Designing a minibinder for a Pseudoalteromonas orphan lipoprotein

A leucine sits on a loop of this orphan lipoprotein from Pseudoalteromonas, at the edge of a surface made mostly of strands. Two helices of an 82-residue minibinder meet at that leucine. Every structure and outcome described here is a computed prediction, and none has been measured.

Target sequence: MVFRHLVCSLGLIALTACNSLPSDVQKKVENMTDCEKVNALITGADDGFAILKGSEINGKLMKSWQPKAHLLKNSCQINLYTSGNTAYECNKAFAGKTEALVRFEQVNEQLKTCLSADWTEKQHYGDDTSRSTFTSEHSETKVAVNFGSTLDKGKPWAVSLEIVK

Starting binder: SEEVREVLEKILDILGEGEDSDFIKQAAFKYFTYSSFEDEGDKFKYKDEFMIEVVEEFMEEYKTKNPELYKLFQELLEILKQ

Predicted complex (target, then binder):
Amino acid sequence: MVFRHLVCSLGLIALTACNSLPSDVQKKVENMTDCEKVNALITGADDGFAILKGSEINGKLMKSWQPKAHLLKNSCQINLYTSGNTAYECNKAFAGKTEALVRFEQVNEQLKTCLSADWTEKQHYGDDTSRSTFTSEHSETKVAVNFGSTLDKGKPWAVSLEIVK
Amino acid sequence: SEEVREVLEKILDILGEGEDSDFIKQAAFKYFTYSSFEDEGDKFKYKDEFMIEVVEEFMEEYKTKNPELYKLFQELLEILKQ
Repeated sequence: MVFRHLVCSLGLIALTACNSLPSDVQKKVENMTDCEKVNALITGADDGFAILKGSEINGKLMKSWQPKAHLLKNSCQINLYTSGNTAYECNKAFAGKTEALVRFEQVNEQLKTCLSADWTEKQHYGDDTSRSTFTSEHSETKVAVNFGSTLDKGKPWAVSLEIVK
Repeated sequence: SEEVREVLEKILDILGEGEDSDFIKQAAFKYFTYSSFEDEGDKFKYKDEFMIEVVEEFMEEYKTKNPELYKLFQELLEILKQ
């Protein structure tokens, strides 16, 4: 019996943040830590997430891809809007408000931990809605995490994450 | 706005469960999360434009299939374009 070891290197992804990447580097993204994923996505926004695109998704009104990195398990897509914006977007719905709020805060804490000190968080709280945005003077990329109500009666609460240039 | 949500709820009640309903729910969530925090960085404003595009697409799809849905999509479009 022979096990194939996945070869993944944080250094390859980090080193190529500003440069072109070899075609096989995409396979190494699957073994990244959470902070490695965050930083790869921040950098990837500059070129529409080119190395992070997986399989194309057939959909209405936009081109979409399965991403190779998920910050919110099984809930993320890379979307190219007709406006020309390309966004990394995650969305997960919950039956319970408390569970959604816990997840919202977990995502915020992950971003705070993973983003460098030059990133500024702005928080907005409304009735049954919350939003945190992260920006930096040294990046055109913006990150938003949202909590809010949905129109789905079975799962009326959702958390979303968006990374966009 | 409460008007957008009310019309969307009527639309979804008629549509029932399915891919169209799921797509509309996702588009609506994106719209509501943006509109709740006006003046929050203009990088997310394209979501309002996207919601208009979604409504126009579904309005055309249901124009002959369901007159009641068509009328609700027309109403929603007028609210969104105000």

The leucine is target L151, touched by binder helices 1 and 2. Helices 2 and 3 lie across the target's strands and reach another of its loops at K60 and L61. Each trial makes two substitutions in the working design, the best binder so far, and is judged against it.

Trial 1. K25L replaces a helix 2 lysine lying against target L151 and D152, while E53Q neutralizes a helix 3 glutamate hydrogen-bonded to target T82. Predicted binding is about the same, and neither is kept. Both new residues retain those contacts, which apparently do not require a charge.

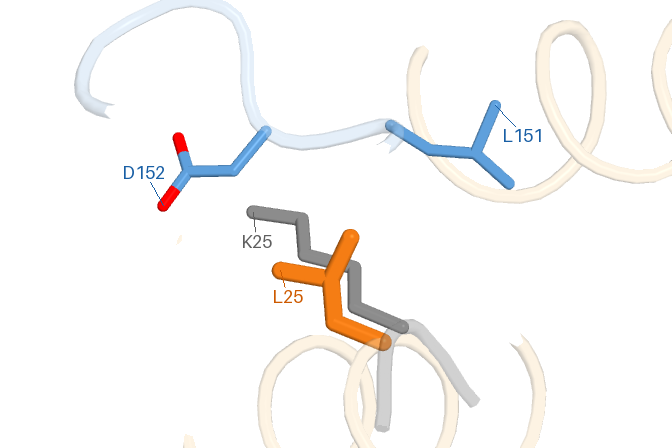
K25L beside target L151 and D152, with the old side chain gray, the new one orange and target residues blue. In every panel, a dashed line is a polar contact in that particular model; some don't hold up in repeat predictions, and the text doesn't count them.

Trial 2. D20L removes helix 2's salt bridge to target K60, and F44I replaces a helix 3 ring resting on target R131, K142, A144, E162 and V164. The pair is expected to hurt and is dropped. The leucine only grazes target L61, and the isoleucine finds no steady partner. Either loss could be responsible.

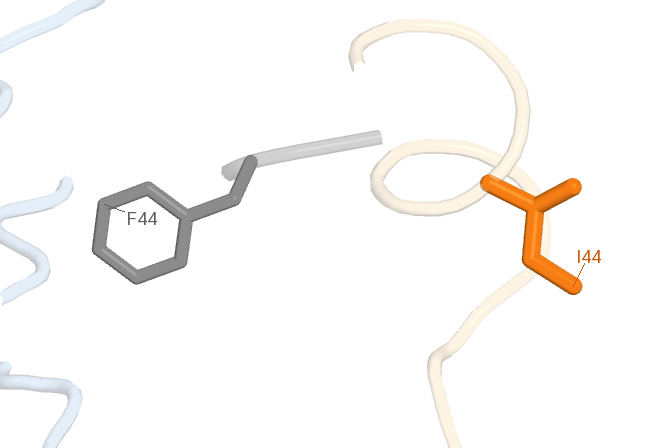
F44I, with the old binder laid onto the new pose and no target residue close enough to draw.

Trial 3. R5K shortens a helix 1 arginine that touches target L151 and hydrogen-bonds to S149. E40N alters a loop residue lying against target R131. This variant is predicted to bind more weakly and is set aside. Lysine keeps only the L151 contact and asparagine loses R131, so reduced reach may matter at either position.

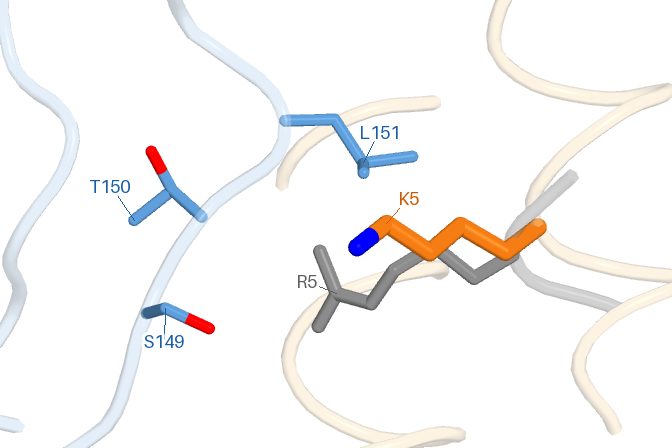
R5K near target S149, T150 and L151.

Trial 4. R5L and K25F put hydrophobic residues in place of two charged neighbors of target L151. Weaker binding is predicted, so the working design stays. Both still touch L151, but leucine cannot make arginine's hydrogen bond to target S149. Simply surrounding this loop with greasy groups seems insufficient.

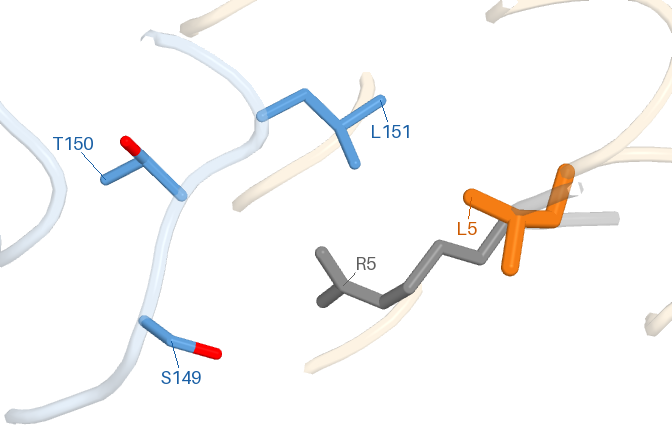
R5L near target S149, T150 and L151.

Trial 5. On helix 3, E53S shortens the partner of target T82, and V54N makes a contact with target L61 polar. Together they are expected to hurt, and both are discarded. Asparagine bonds to the L61 backbone, but serine scarcely reaches T82. The new bond may not repay the loss of the old one and of valine's nonpolar contact.

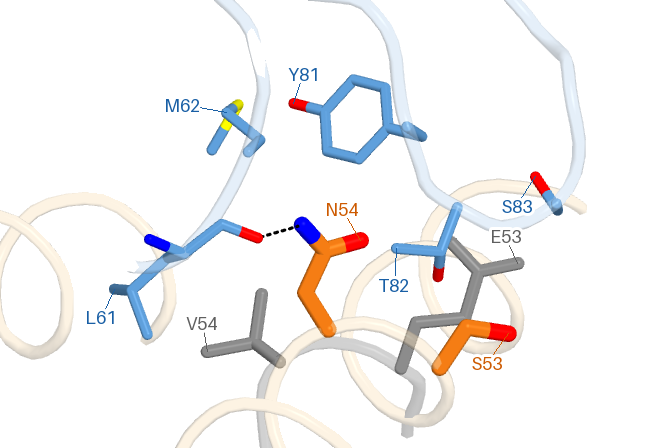
V54N and E53S near target L61, M62 and T82, with the old binder laid onto the new pose.

Trial 6. Y34A trims a helix 2 tyrosine that grazes target R131. K43W replaces a helix 3 lysine that touches target K142 and bonds to the backbone of E140 and K165. The result is predicted to bind more tightly and becomes the working design. Alanine makes no steady contact, while tryptophan spreads over target R131, T133, K142, A144 and V164. That coverage may help, though neither substitution is tested alone.

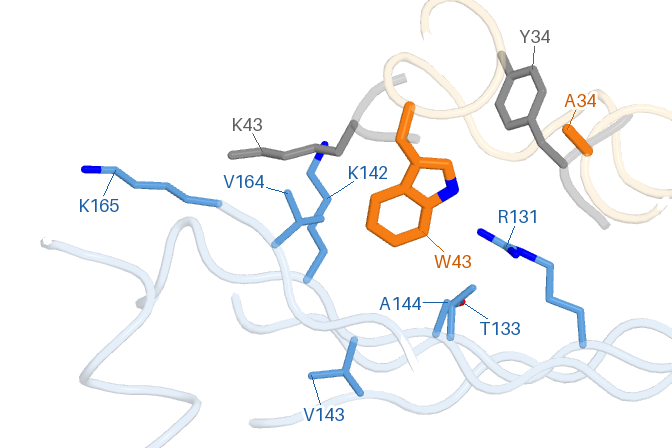
K43W and Y34A with target R131, T133, K142, A144 and V164.

Trial 7. On helix 2, F29Y adds a hydroxyl to a ring covering target G148, S149, T150, A158 and S160, and F32I replaces a ring touching target L151. The prediction hardly moves, and neither is adopted. Tyrosine trades G148 and S149 for target N91, while isoleucine loses contact, suggesting that the ring at 32 is dispensable.

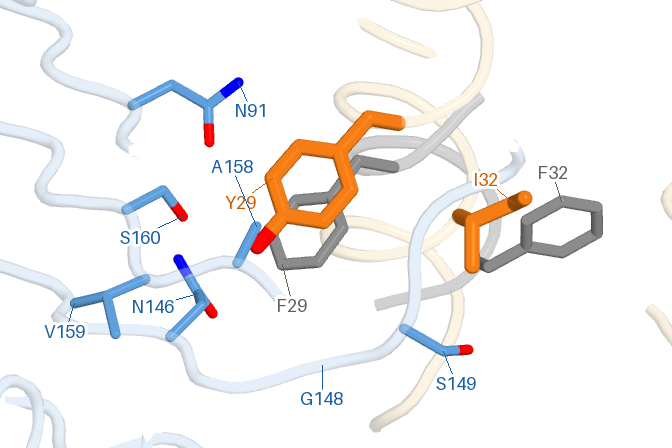
F29Y and F32I with target N91, G148, S149, A158 and S160.

Trial 8. R5D reverses a charge beside target L151, and D20N neutralizes the aspartate paired with target K60. Binding is predicted to be far weaker, and the pair is rejected. Position 5 loses steady contact, asparagine only brushes K60, and binder L8 and K25 also lose their hold on the L151 loop. Loosening both target loops at once could explain the large drop.

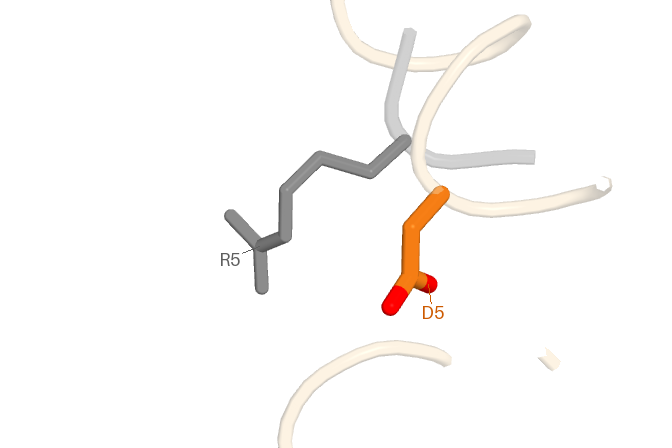
R5D, with the old binder laid onto the new pose and no target residue near enough to show.

Trial 9. K25I replaces a lysine now salt-bridged to target D152, and E57Y replaces a helix 3 glutamate resting on target L61. These substitutions are expected to help, and both join the working design. Isoleucine contacts target L151 and D152, while tyrosine lies against K60 and L61. Each plausibly gives a target leucine a better nonpolar partner, although their shares cannot be separated.

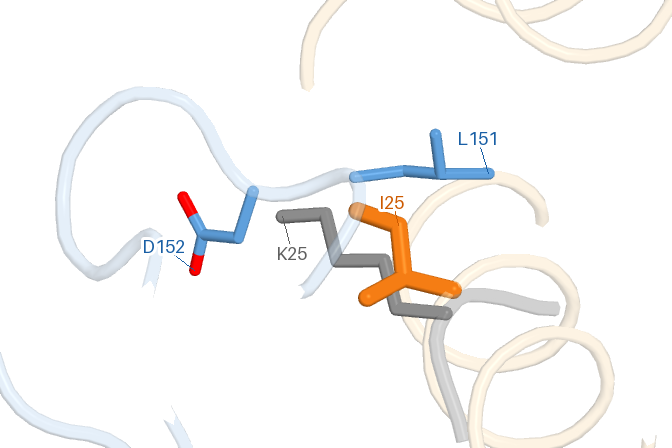
K25I beside target L151 and D152.

Trial 10. T33Q lengthens a helix 2 residue that touches target N146 and bonds through its backbone to R131. Y46R replaces a helix 3 tyrosine that meets target Y81 and N85 and bonds to E162. No real change in binding is predicted, so neither stays. Glutamine bonds to target N146 and the backbone of S130 and F147, while arginine merely skims N85. Gains and losses may cancel.

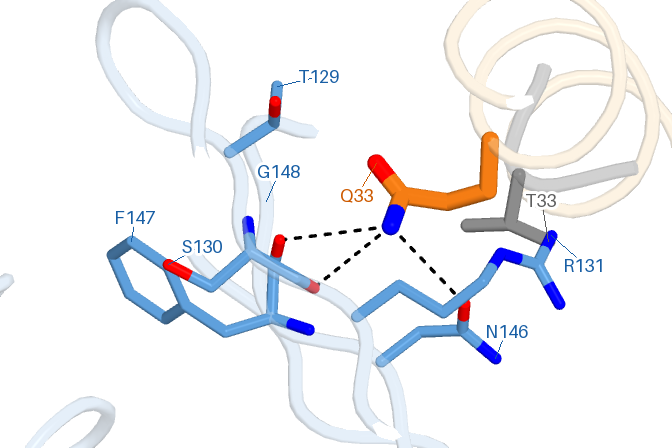
T33Q among target S130, R131, N146 and F147.

Trial 11. S36Y enlarges a helix 2 serine just within reach of target T129, and Y46R again removes the ring beside target Y81. Predicted affinity holds level, and the working design stands. The new tyrosine settles against T129, while arginine keeps only target N85, perhaps another even exchange.

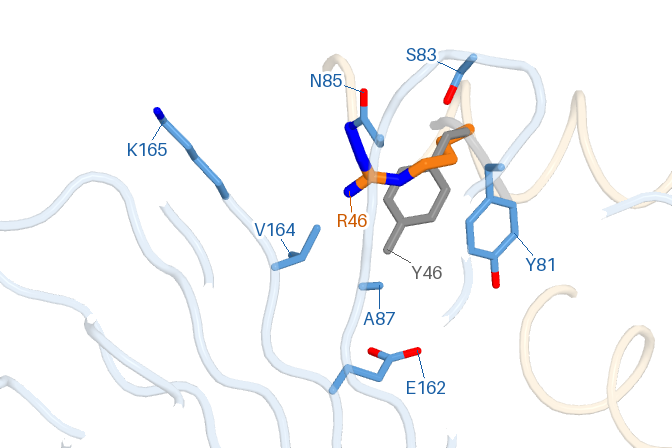
Y46R near target Y81, N85 and E162.

Trial 12. V4A trims a helix 1 valine with no steady target contact, and D39E extends a loop aspartate that grazes target H124. The pair is expected to make little difference and is left out. Glutamate now hydrogen-bonds to H124, but such a bond may gain little over bonding with water.

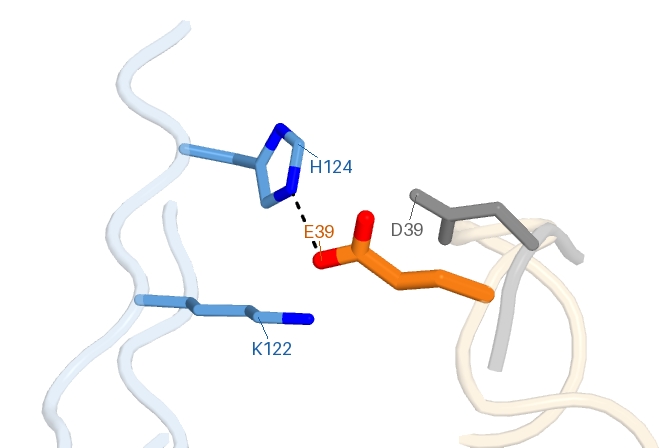
D39E near target K122 and H124.

Trial 13. F23S removes a helix 2 ring from target K60 and L61, and Y46L replaces the tyrosine bonded to target E162. Computed binding is much as before, and neither is retained. Serine hardly reaches L61, while leucine keeps target Y81 and N85 without the bond. The contacts do not explain why these losses cost so little.

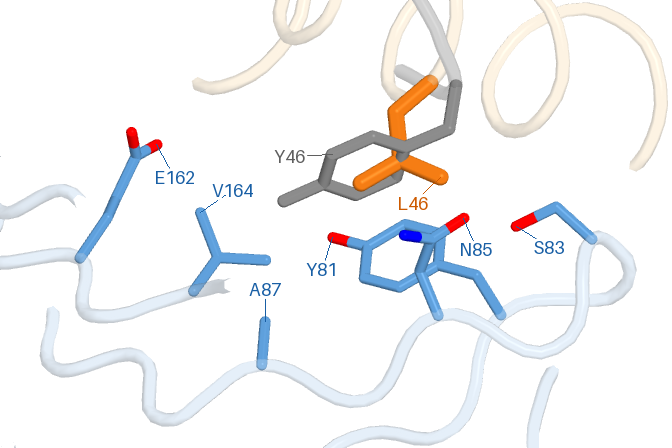
Y46L near target Y81, N85 and E162.

Trial 14. D13A removes helix 1's salt bridge to target K153, and W43D replaces the tryptophan now on target T133, T135 and K142. The variant is predicted to bind about equally well and is not kept. Alanine loses contact, and aspartate retains only K142. This casts doubt on tryptophan's coverage as the explanation for trial 6, where removing lysine or tyrosine may have mattered instead.

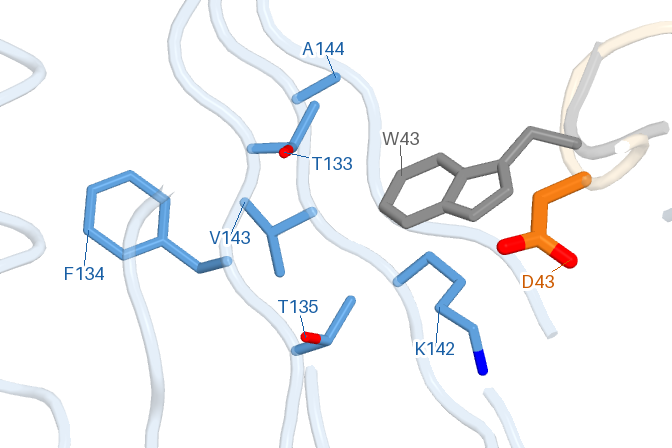
W43D near target T133, T135 and K142.

Trial 15. T33Q again changes the threonine beside target N146, while K47M removes helix 3's salt bridges to target E89 and E162. The expected effect is neutral, leaving the working design unchanged. Glutamine bonds to N146 and the backbone of target S130, and methionine just brushes target Y81. Either the new bonds compensate or the bridges contribute little.

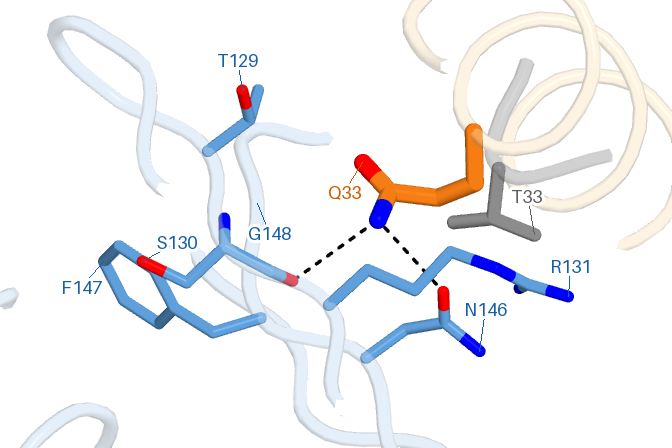
T33Q with target S130, R131 and N146.

Trial 16. F23M swaps the ring on target K60 and L61 for a flexible chain, and E53L replaces the glutamate bonded to target T82. This design is predicted to bind more weakly and is dropped. Methionine preserves both contacts, but leucine cannot make the bond. Since even serine is tolerated at 23 in trial 13, position 53 is the likelier cause.

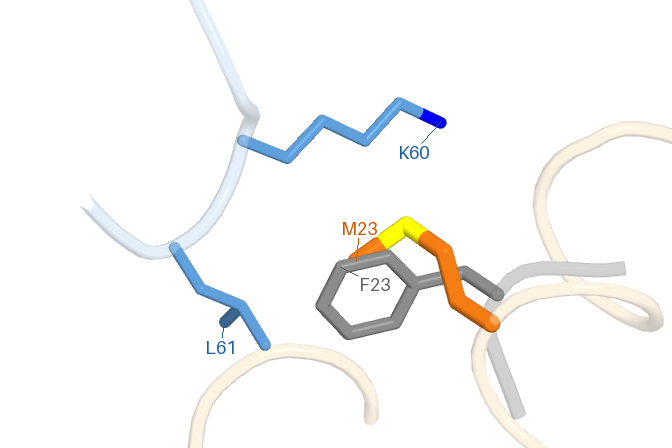
F23M beside target K60 and L61.

Trial 17. T33R replaces the threonine meeting target R131 and N146, and D39T changes the aspartate grazing target H124. Predicted binding stays about level, so neither is carried forward. Arginine bonds to target T129 and the S149 backbone, while position 39 remains marginal. Binder E40 loses its links to target R131 and T133, possibly offsetting the gain.

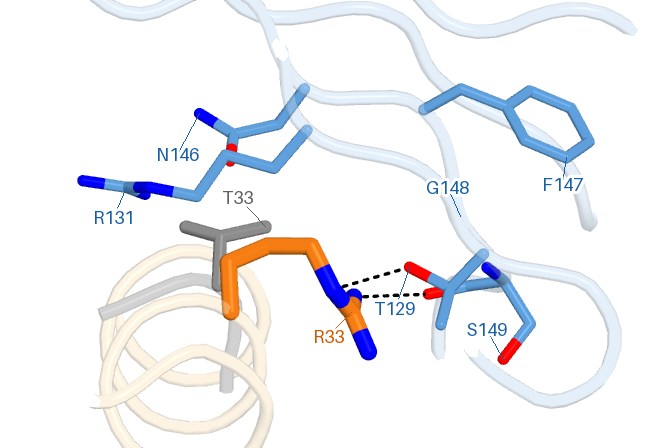
T33R among target T129, R131, N146 and S149.

The best design comes from trial 9 and carries K25I, Y34A, K43W and E57Y. It is predicted to bind far more tightly than the start, with a confidently modelled interface.

Final binder: SEEVREVLEKILDILGEGEDSDFIIQAAFKYFTASSFEDEGDWFKYKDEFMIEVVEYFMEEYKTKNPELYKLFQELLEILKQ

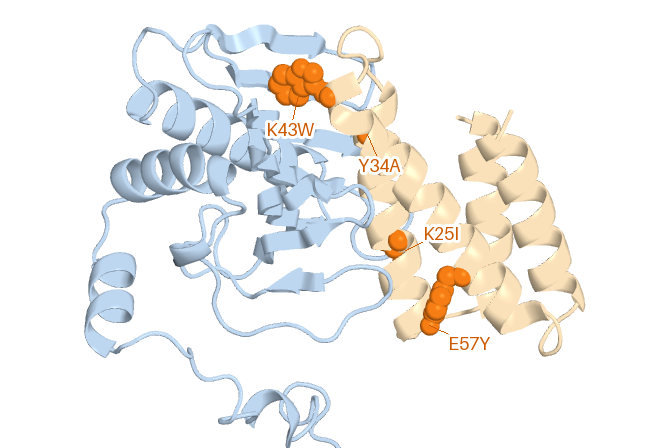
The final complex, with the target pale blue, the binder pale orange and side chains that differ from the start as orange spheres.

The predictions favor a binder that holds both target loops and covers the strands with aromatic rings. At target L151, they favor isoleucine at binder position 25 and arginine at 5. Every pair that replaces this arginine is expected to hurt, although its bond to target S149 comes and goes elsewhere without penalty. At target K60 and L61, they favor tyrosine at 57, tested only alongside isoleucine 25, and a nearby acid: initially binder D20, finally E19.

On the strands, binder F29, F37, F44 and F50 supply much of the modelled packing, and position 53 seems to need glutamate or glutamine to bond with target T82. Alanine at 34 and tryptophan at 43 are favored as a pair, but 43 also tolerates aspartate. Extra hydrogen bonds from 33 or 39 bring no net predicted gain in the pairs tried. Allowing for the fact that every substitution has a partner, the predictions argue against replacing R5, neutralizing D20, shrinking F44, making V54 polar, or putting a short or nonpolar side chain at 53.